Redesigning a nanobody against a Leviviricetes coat protein

The surface our nanobody covers is a patch of β-strands and neighbouring loops on a Leviviricetes coat protein. The strands offer valine and methionine beside polar side chains and a lysine, while the loops present proline, alanine, aspartate and arginine.

Target sequence: MFADPQVVTINTVANSMPRVMTGNLTSSYSLADRTLQLNISSQITNAGRVRHTVELVKKKVAADPVTAINDTVQTTYRFIIDREGYGFTVTDVQNDVAGLVAWLSSANVAKLYGTES

Starting nanobody: QVKLEESGGGLVQAGGSLRLSCAASGSLSNVVLTGWFRQAPGKEREFVADIILFDGKTYYADSVKGRFTIYRDNYKNTVYLQMNSLKPEDTAVYYCNALSYPNNRDYWGQGTQVTVSS

Structure prediction before any mutation:
Amino acid sequence: MFADPQVVTINTVANSMPRVMTGNLTSSYSLADRTLQLNISSQITNAGRVRHTVELVKKKVAADPVTAINDTVQTTYRFIIDREGYGFTVTDVQNDVAGLVAWLSSANVAKLYGTES
Amino acid sequence: QVKLEESGGGLVQAGGSLRLSCAASGSLSNVVLTGWFRQAPGKEREFVADIILFDGKTYYADSVKGRFTIYRDNYKNTVYLQMNSLKPEDTAVYYCNALSYPNNRDYWGQGTQVTVSS
Repeated sequence: MFADPQVVTINTVANSMPRVMTGNLTSSYSLADRTLQLNISSQITNAGRVRHTVELVKKKVAADPVTAINDTVQTTYRFIIDREGYGFTVTDVQNDVAGLVAWLSSANVAKLYGTES
Repeated sequence: QVKLEESGGGLVQAGGSLRLSCAASGSLSNVVLTGWFRQAPGKEREFVADIILFDGKTYYADSVKGRFTIYRDNYKNTVYLQMNSLKPEDTAVYYCNALSYPNNRDYWGQGTQVTVSS
């Protein structure tokens, strides 16, 4: 069971998000002002594949640079582990995830932002 | 779709009380969190209070703790904000909000004016 609250630290600021929903293989956590949410879920298909999803949702008010009208804008950061129900151990998955997280350096994120592939 | 309708705003003297109501209708099964925000002229909209629907826990902005109480009528799909010991700085348009999951969508009411005179 994931803890309540969940804390995500962004640019040295700890964001403590209480649990706002829990269901079958799912939980959602949110700041009171709705500006940061963490969603955690798993799905098991009929074929026995397992999908683990973590979403970090950030919302803010920003002016459209063309119209100058303020609107709520959103970025979602989604991480998915889509696996067989066998073959990859928890240790295998942990090691693979650590590699991907290390690859997501500031430099590589900047290249993604610039739509490089 | 979720629709929210606020009521109960008005003019009140400092030290007085008001109760705001937010009636919700539409597709409510995905709503996980409801609450109140407020916006004074020239300021950004700020959080006031919320209530988590599955367990009833409540959270408040520091500026209203001890004076405001959020609560819910389980039978009417209505969330209330009891505002006591009102101050002129509480003057704002008050908005009801609902957060839904899994689409992470916010729904807003049209707002109700609260004016606290000194």

Every structure here is a model, and every verdict on binding is predicted from the modelled interface, not measured. Residues are numbered sequentially along each chain, without an antibody scheme. Each mutant changes the parent sequence, meaning the best nanobody so far.

1. Problem: Ile52, in the binding loop CDR2, rests against target Val20. What does Ile52→Trp do? Solution: Predicted affinity decreases. No reliable bound arrangement emerges, perhaps because the indole is too large for this spot.

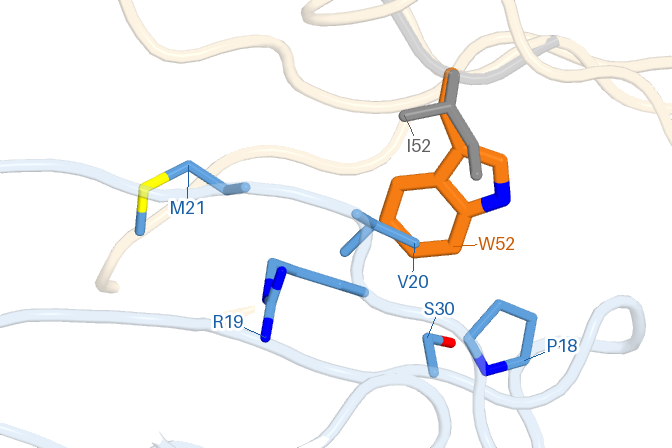
Ile52→Trp laid onto the parent's pose, with the old side chain gray, the new one orange, and target residues including Pro18, Val20 and Met21 blue. Here and below, any dashes link polar atoms that lie close in one sampled model; the text follows the consensus of the predictions, so the two can differ.

2. Problem: Tyr59 in CDR2 lies against target Pro18. How does Tyr59→Trp fare? Solution: The modelled interaction gets weaker, and the nanobody's placement is uncertain. Aromatic rings often suit proline, but the larger ring system may fit poorly here.

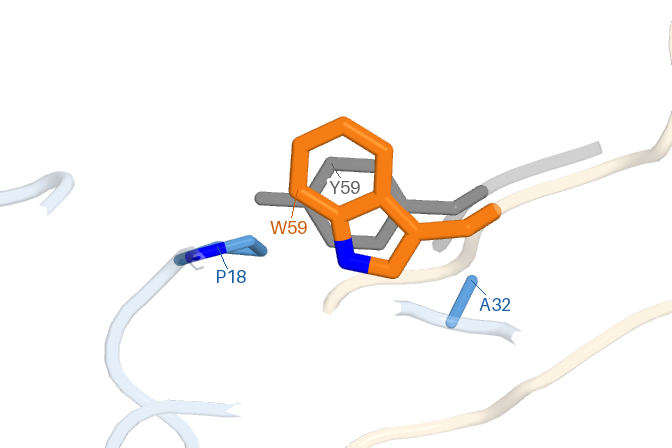
Tyr59→Trp beside target Pro18 and Ala32.

3. Problem: Leu33 in CDR1 touches target Val20 and Arg34. What follows from Leu33→Asn? Solution: Predicted affinity falls, with no dependable model of the contacts. A polar amide probably makes a poor neighbour for valine and the hydrocarbon stem of arginine.

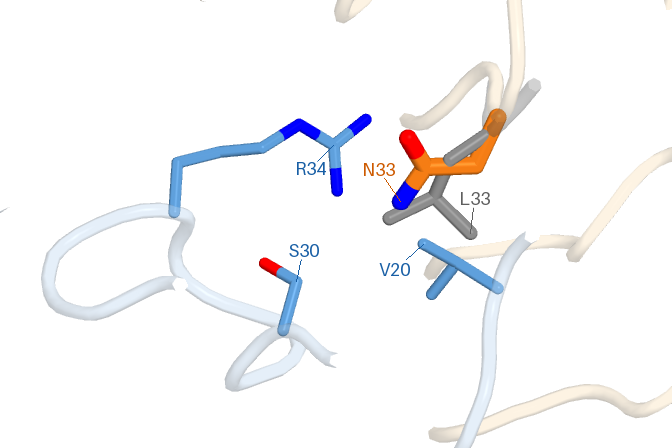
Leu33→Asn with target Val20, Ser30 and Arg34.

4. Problem: Return to binder Ile52, against target Val20. What about Ile52→Leu? Solution: This mutant has a weaker modelled interaction and cannot be placed with confidence. Leucine matches isoleucine in size, so the position of the branch may matter.

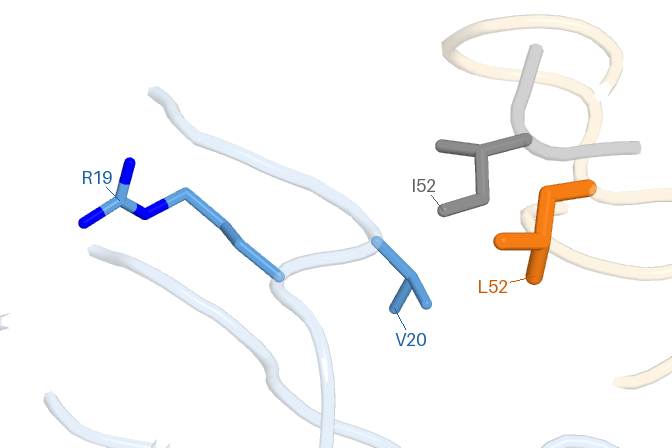
Ile52→Leu near target Arg19 and Val20.

5. Problem: Val32 in CDR1 contacts target Met21. What do you expect from Val32→Trp? Solution: Predicted affinity decreases. The binding geometry is unsettled, so we can only suspect that the bulky ring crowds the target strand.

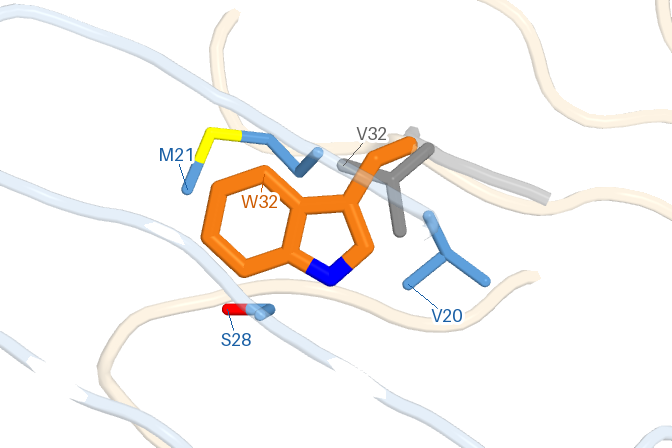
Val32→Trp with target Val20, Met21 and Ser28.

6. Problem: Tyr101 in CDR3 touches target Met21, Ser28 and Asn39 and hydrogen-bonds to Thr26. Where does Tyr101→Glu take us? Solution: The modelled interaction weakens, and no trustworthy complex results. Possibly the carboxylate sheds water on this uncharged patch without finding a compensating partner.

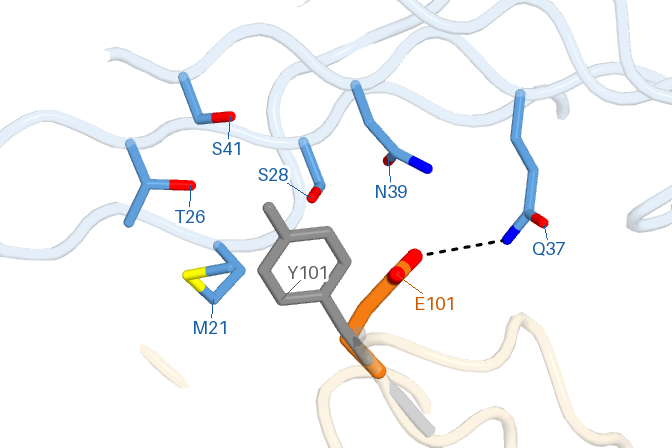
Tyr101→Glu facing target Met21, Thr26, Ser28 and Asn39.

7. Problem: Asp50 in CDR2 forms a salt bridge with target Arg34. What happens with Asp50→Gly? Solution: Predicted affinity drops, and the bound position is in doubt. Glycine probably leaves the arginine short of a polar partner and may loosen the binder's backbone.

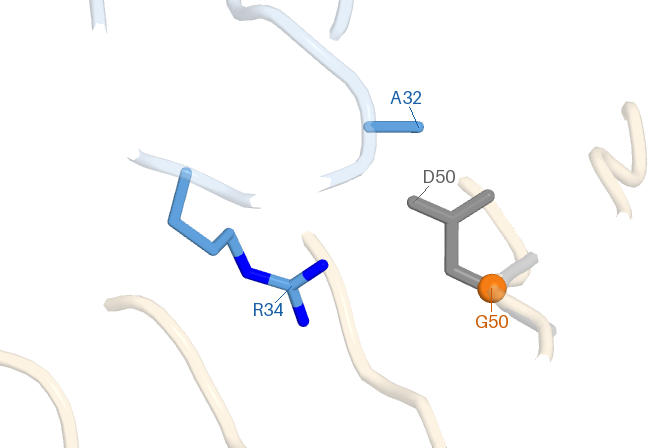
Asp50→Gly beside target Ala32 and Arg34.

8. Problem: Asn104 in CDR3 hydrogen-bonds to target Asn39 and has a backbone hydrogen bond with target Lys59. How does Asn104→Ser compare? Solution: Predicted affinity increases, and Ser104 enters the parent sequence. Serine keeps those bonds and adds contact with target Val57, while binder Val32 reaches target Val20. The shorter side chain may let the loop settle closer.

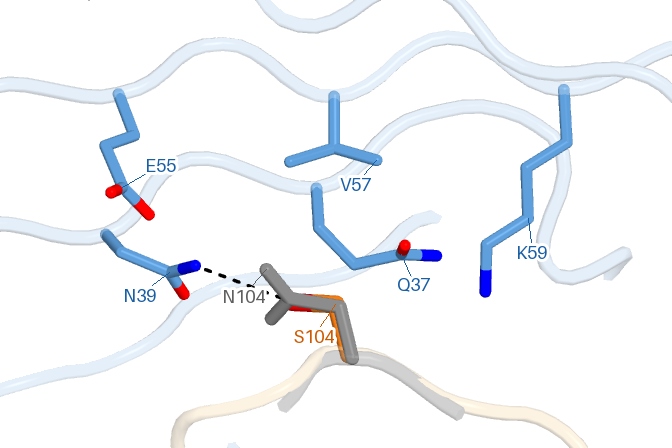
Asn104→Ser with target Asn39, Val57 and Lys59.

9. Problem: Phe54 in CDR2 lies across target Arg19, Val20, Met21 and Thr22. What does Phe54→Asn do? Solution: The modelled interaction gets much weaker, leaving no credible placement. A small amide probably cannot replace the ring's broad nonpolar surface.

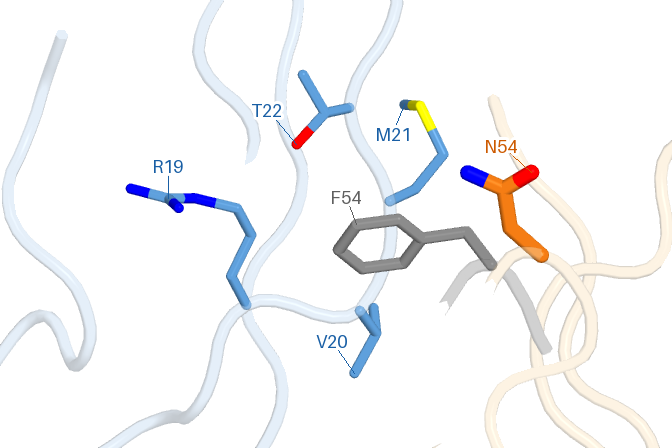
Phe54→Asn along target Arg19, Val20, Met21 and Thr22.

10. Problem: Leu99 in CDR3 leans on target Arg34 and Gln37. What comes of Leu99→Ala? Solution: Predicted affinity decreases sharply. The new contacts cannot be read reliably, but a lone methyl group would plausibly leave a gap beside the arginine.

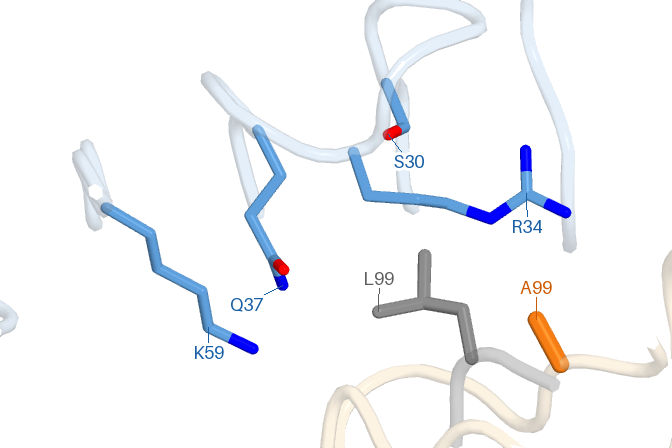
Leu99→Ala near target Arg34 and Gln37.

11. Problem: Binder Ser104 touches target Val57 and bonds with Asn39 and Lys59. How does Ser104→Arg fare? Solution: The modelled interaction is far weaker, with no convincing bound structure. Arginine may be too long for this space, and target Lys59 may repel its charge.

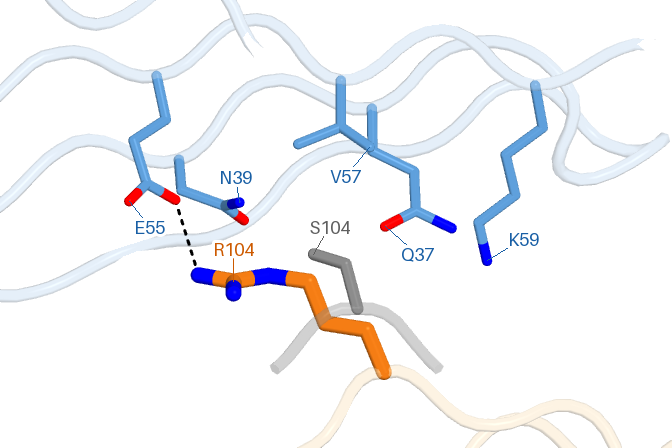
Ser104→Arg with target Asn39, Glu55, Val57 and Lys59.

12. Problem: Binder Tyr101 still meets target Met21, Thr26, Ser28 and Asn39. What about Tyr101→Ser? Solution: Predicted affinity is essentially unchanged, so the parent sequence keeps tyrosine. Serine retains only the Met21 contact, but binder Pro102 gains a backbone hydrogen bond with target Asn39, which may offset the missing ring.

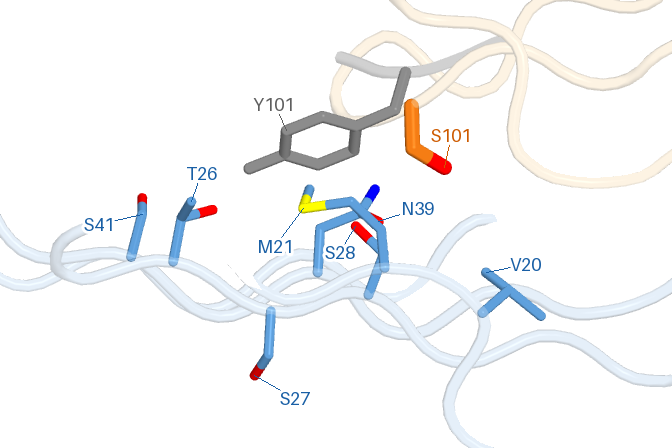
Tyr101→Ser facing target Met21, Thr26, Ser28 and Asn39.

13. Problem: Binder Leu33 sits against target Val20 and Arg34. What follows from Leu33→Pro? Solution: Predicted affinity falls steeply, and the complex cannot be modelled with confidence. Proline lacks leucine's reach and may also distort the CDR1 backbone.

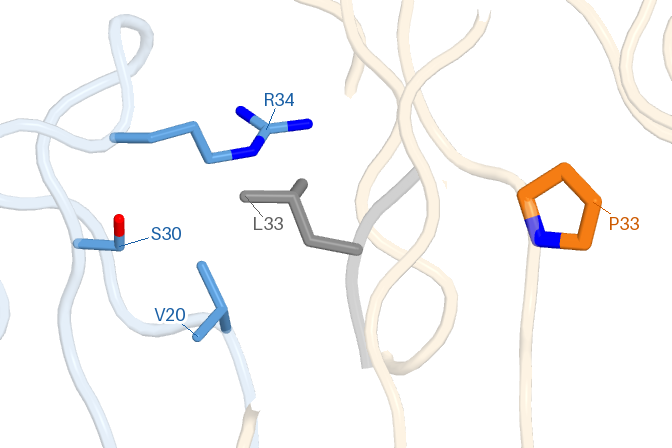
Leu33→Pro laid onto the parent's pose, near target Val20, Ser30 and Arg34.

14. Problem: Binder Asp50 pairs its charge with target Arg34. What do you expect from Asp50→Thr? Solution: The modelled interaction gets much stronger, and Thr50 is carried forward. Threonine hydrogen-bonds to Arg34 and nestles against target Ala32. Binder Ile52 gains contact with target Pro18, and binder Tyr59 with Ala32. Meanwhile, binder Phe54 leaves target Thr22, and binder Asp106 loses a salt bridge to Arg34. A compact side chain that both packs and hydrogen-bonds seems to suit this site better than a charge.

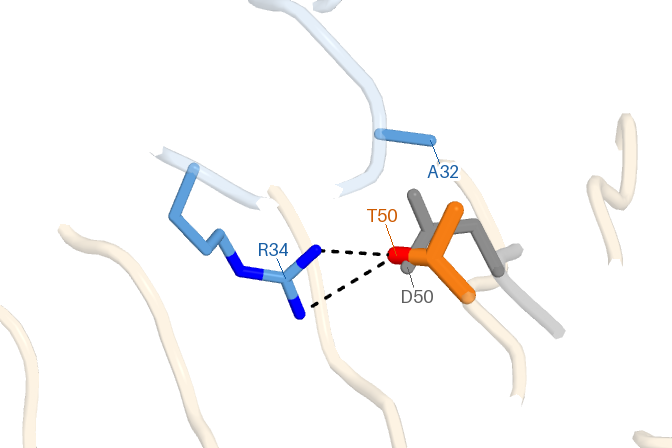
Asp50→Thr beside target Ala32 and Arg34.

15. Problem: Binder Tyr101 covers target Met21, Ser28 and Asn39 and bonds to Thr26. What does Tyr101→Met do? Solution: Predicted affinity rises, and this mutant becomes the parent sequence. Methionine lies against target Ser28 and Gln37. Target Asn39 gains a backbone hydrogen bond with binder Pro102 and loses its bond to binder Ser104. A flexible, uncharged chain may follow this surface better than a rigid ring.

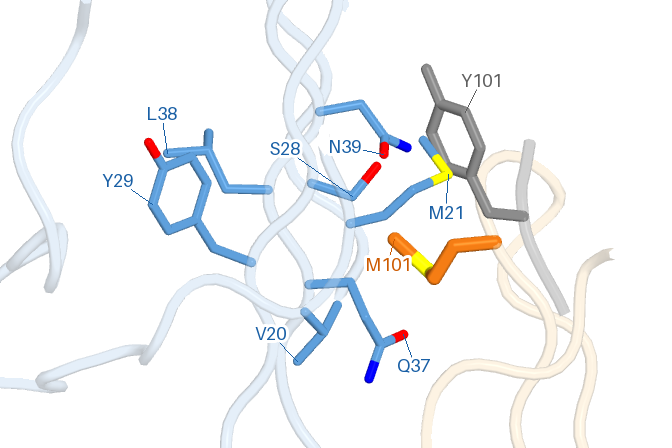
Tyr101→Met with target Met21, Ser28, Gln37 and Asn39.

16. Problem: Gly35 in CDR1 only grazes target Arg34. How does Gly35→Thr compare? Solution: The modelled interaction weakens greatly. Thr35 contacts Arg34, but binder Thr50 loses its hydrogen bond to that arginine, and binder Phe37 parts from target Asp33. The added bulk probably displaces the target loop.

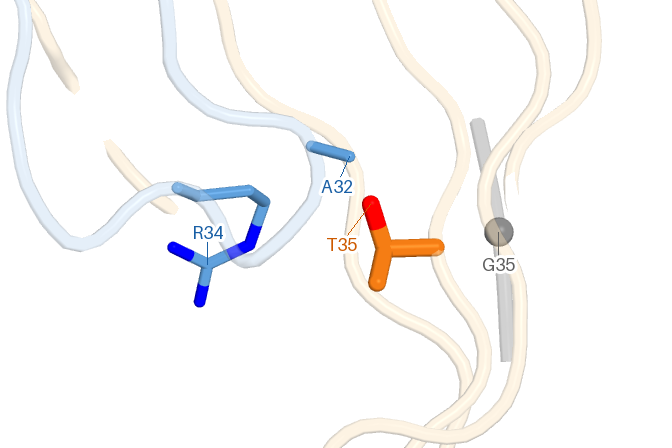
Gly35→Thr near target Ala32 and Arg34.

17. Problem: Binder Val32 touches target Val20 and Met21. What happens with Val32→Leu? Solution: Predicted affinity decreases. Leucine keeps the same partners, but CDR3's contacts shift. Binder Met101 trades target Ser28 and Gln37 for Asn39, binder Pro102 loses its bond to Asn39, and binder Ser104 bonds to Asn39 and touches Gln37. Extra bulk may nudge CDR3, though these mixed exchanges do not clearly explain the result.

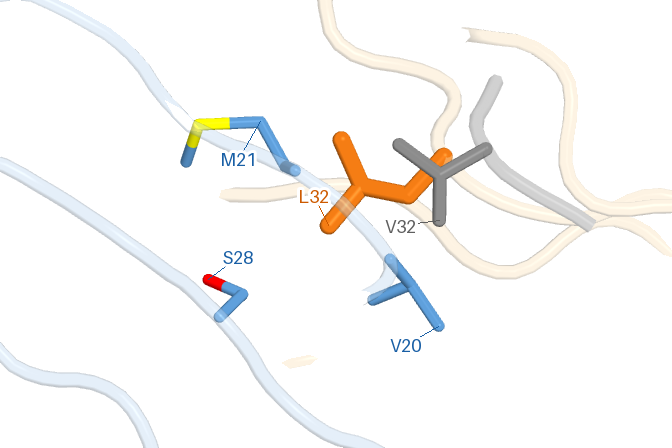
Val32→Leu with target Val20, Met21 and Ser28.

The best design overall carries Asp50→Thr/Tyr101→Met/Asn104→Ser. Its predicted affinity is far above that of the starting nanobody, and its interface is modelled with confidence.

Final sequence: QVKLEESGGGLVQAGGSLRLSCAASGSLSNVVLTGWFRQAPGKEREFVATIILFDGKTYYADSVKGRFTIYRDNYKNTVYLQMNSLKPEDTAVYYCNALSMPNSRDYWGQGTQVTVSS

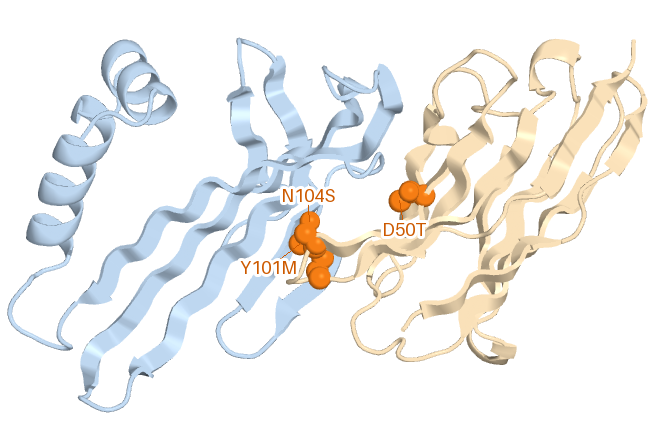
The whole final complex, with the target pale blue, the binder pale orange and the side chains of Asp50→Thr/Tyr101→Met/Asn104→Ser as orange spheres.

So what does this target want from a binder? The predictions favor a close-fitting cradle for target Arg34. Binder Leu33, Phe37 and Leu99 supply nonpolar walls, Thr50 and Asn97 supply hydrogen bonds, and Gly35 appears to leave the necessary room. In the final model, binder Asp106 forms salt bridges with target Arg34 and Lys59, and binder Phe47 covers target Ala32 and Asp33. Binder positions 37, 47, 97 and 106 are never varied, so their roles rest on modelled contacts alone.

Along target Pro18 to Met21, the predictions favor the particular nonpolar and aromatic shapes of binder Val32, Ile52, Phe54 and Tyr59. Over the adjacent strands, they favor a flexible, uncharged methionine at binder position 101 and a small, polar serine at 104.

They argue against extra bulk at binder positions 32, 35, 52 and 59, against smaller or polar replacements at 33, 54 and 99, and against glycine at 50, glutamate at 101 or arginine at 104. Even leucine for isoleucine at 52 lowers predicted affinity, suggesting that this surface selects for shape as well as chemical class.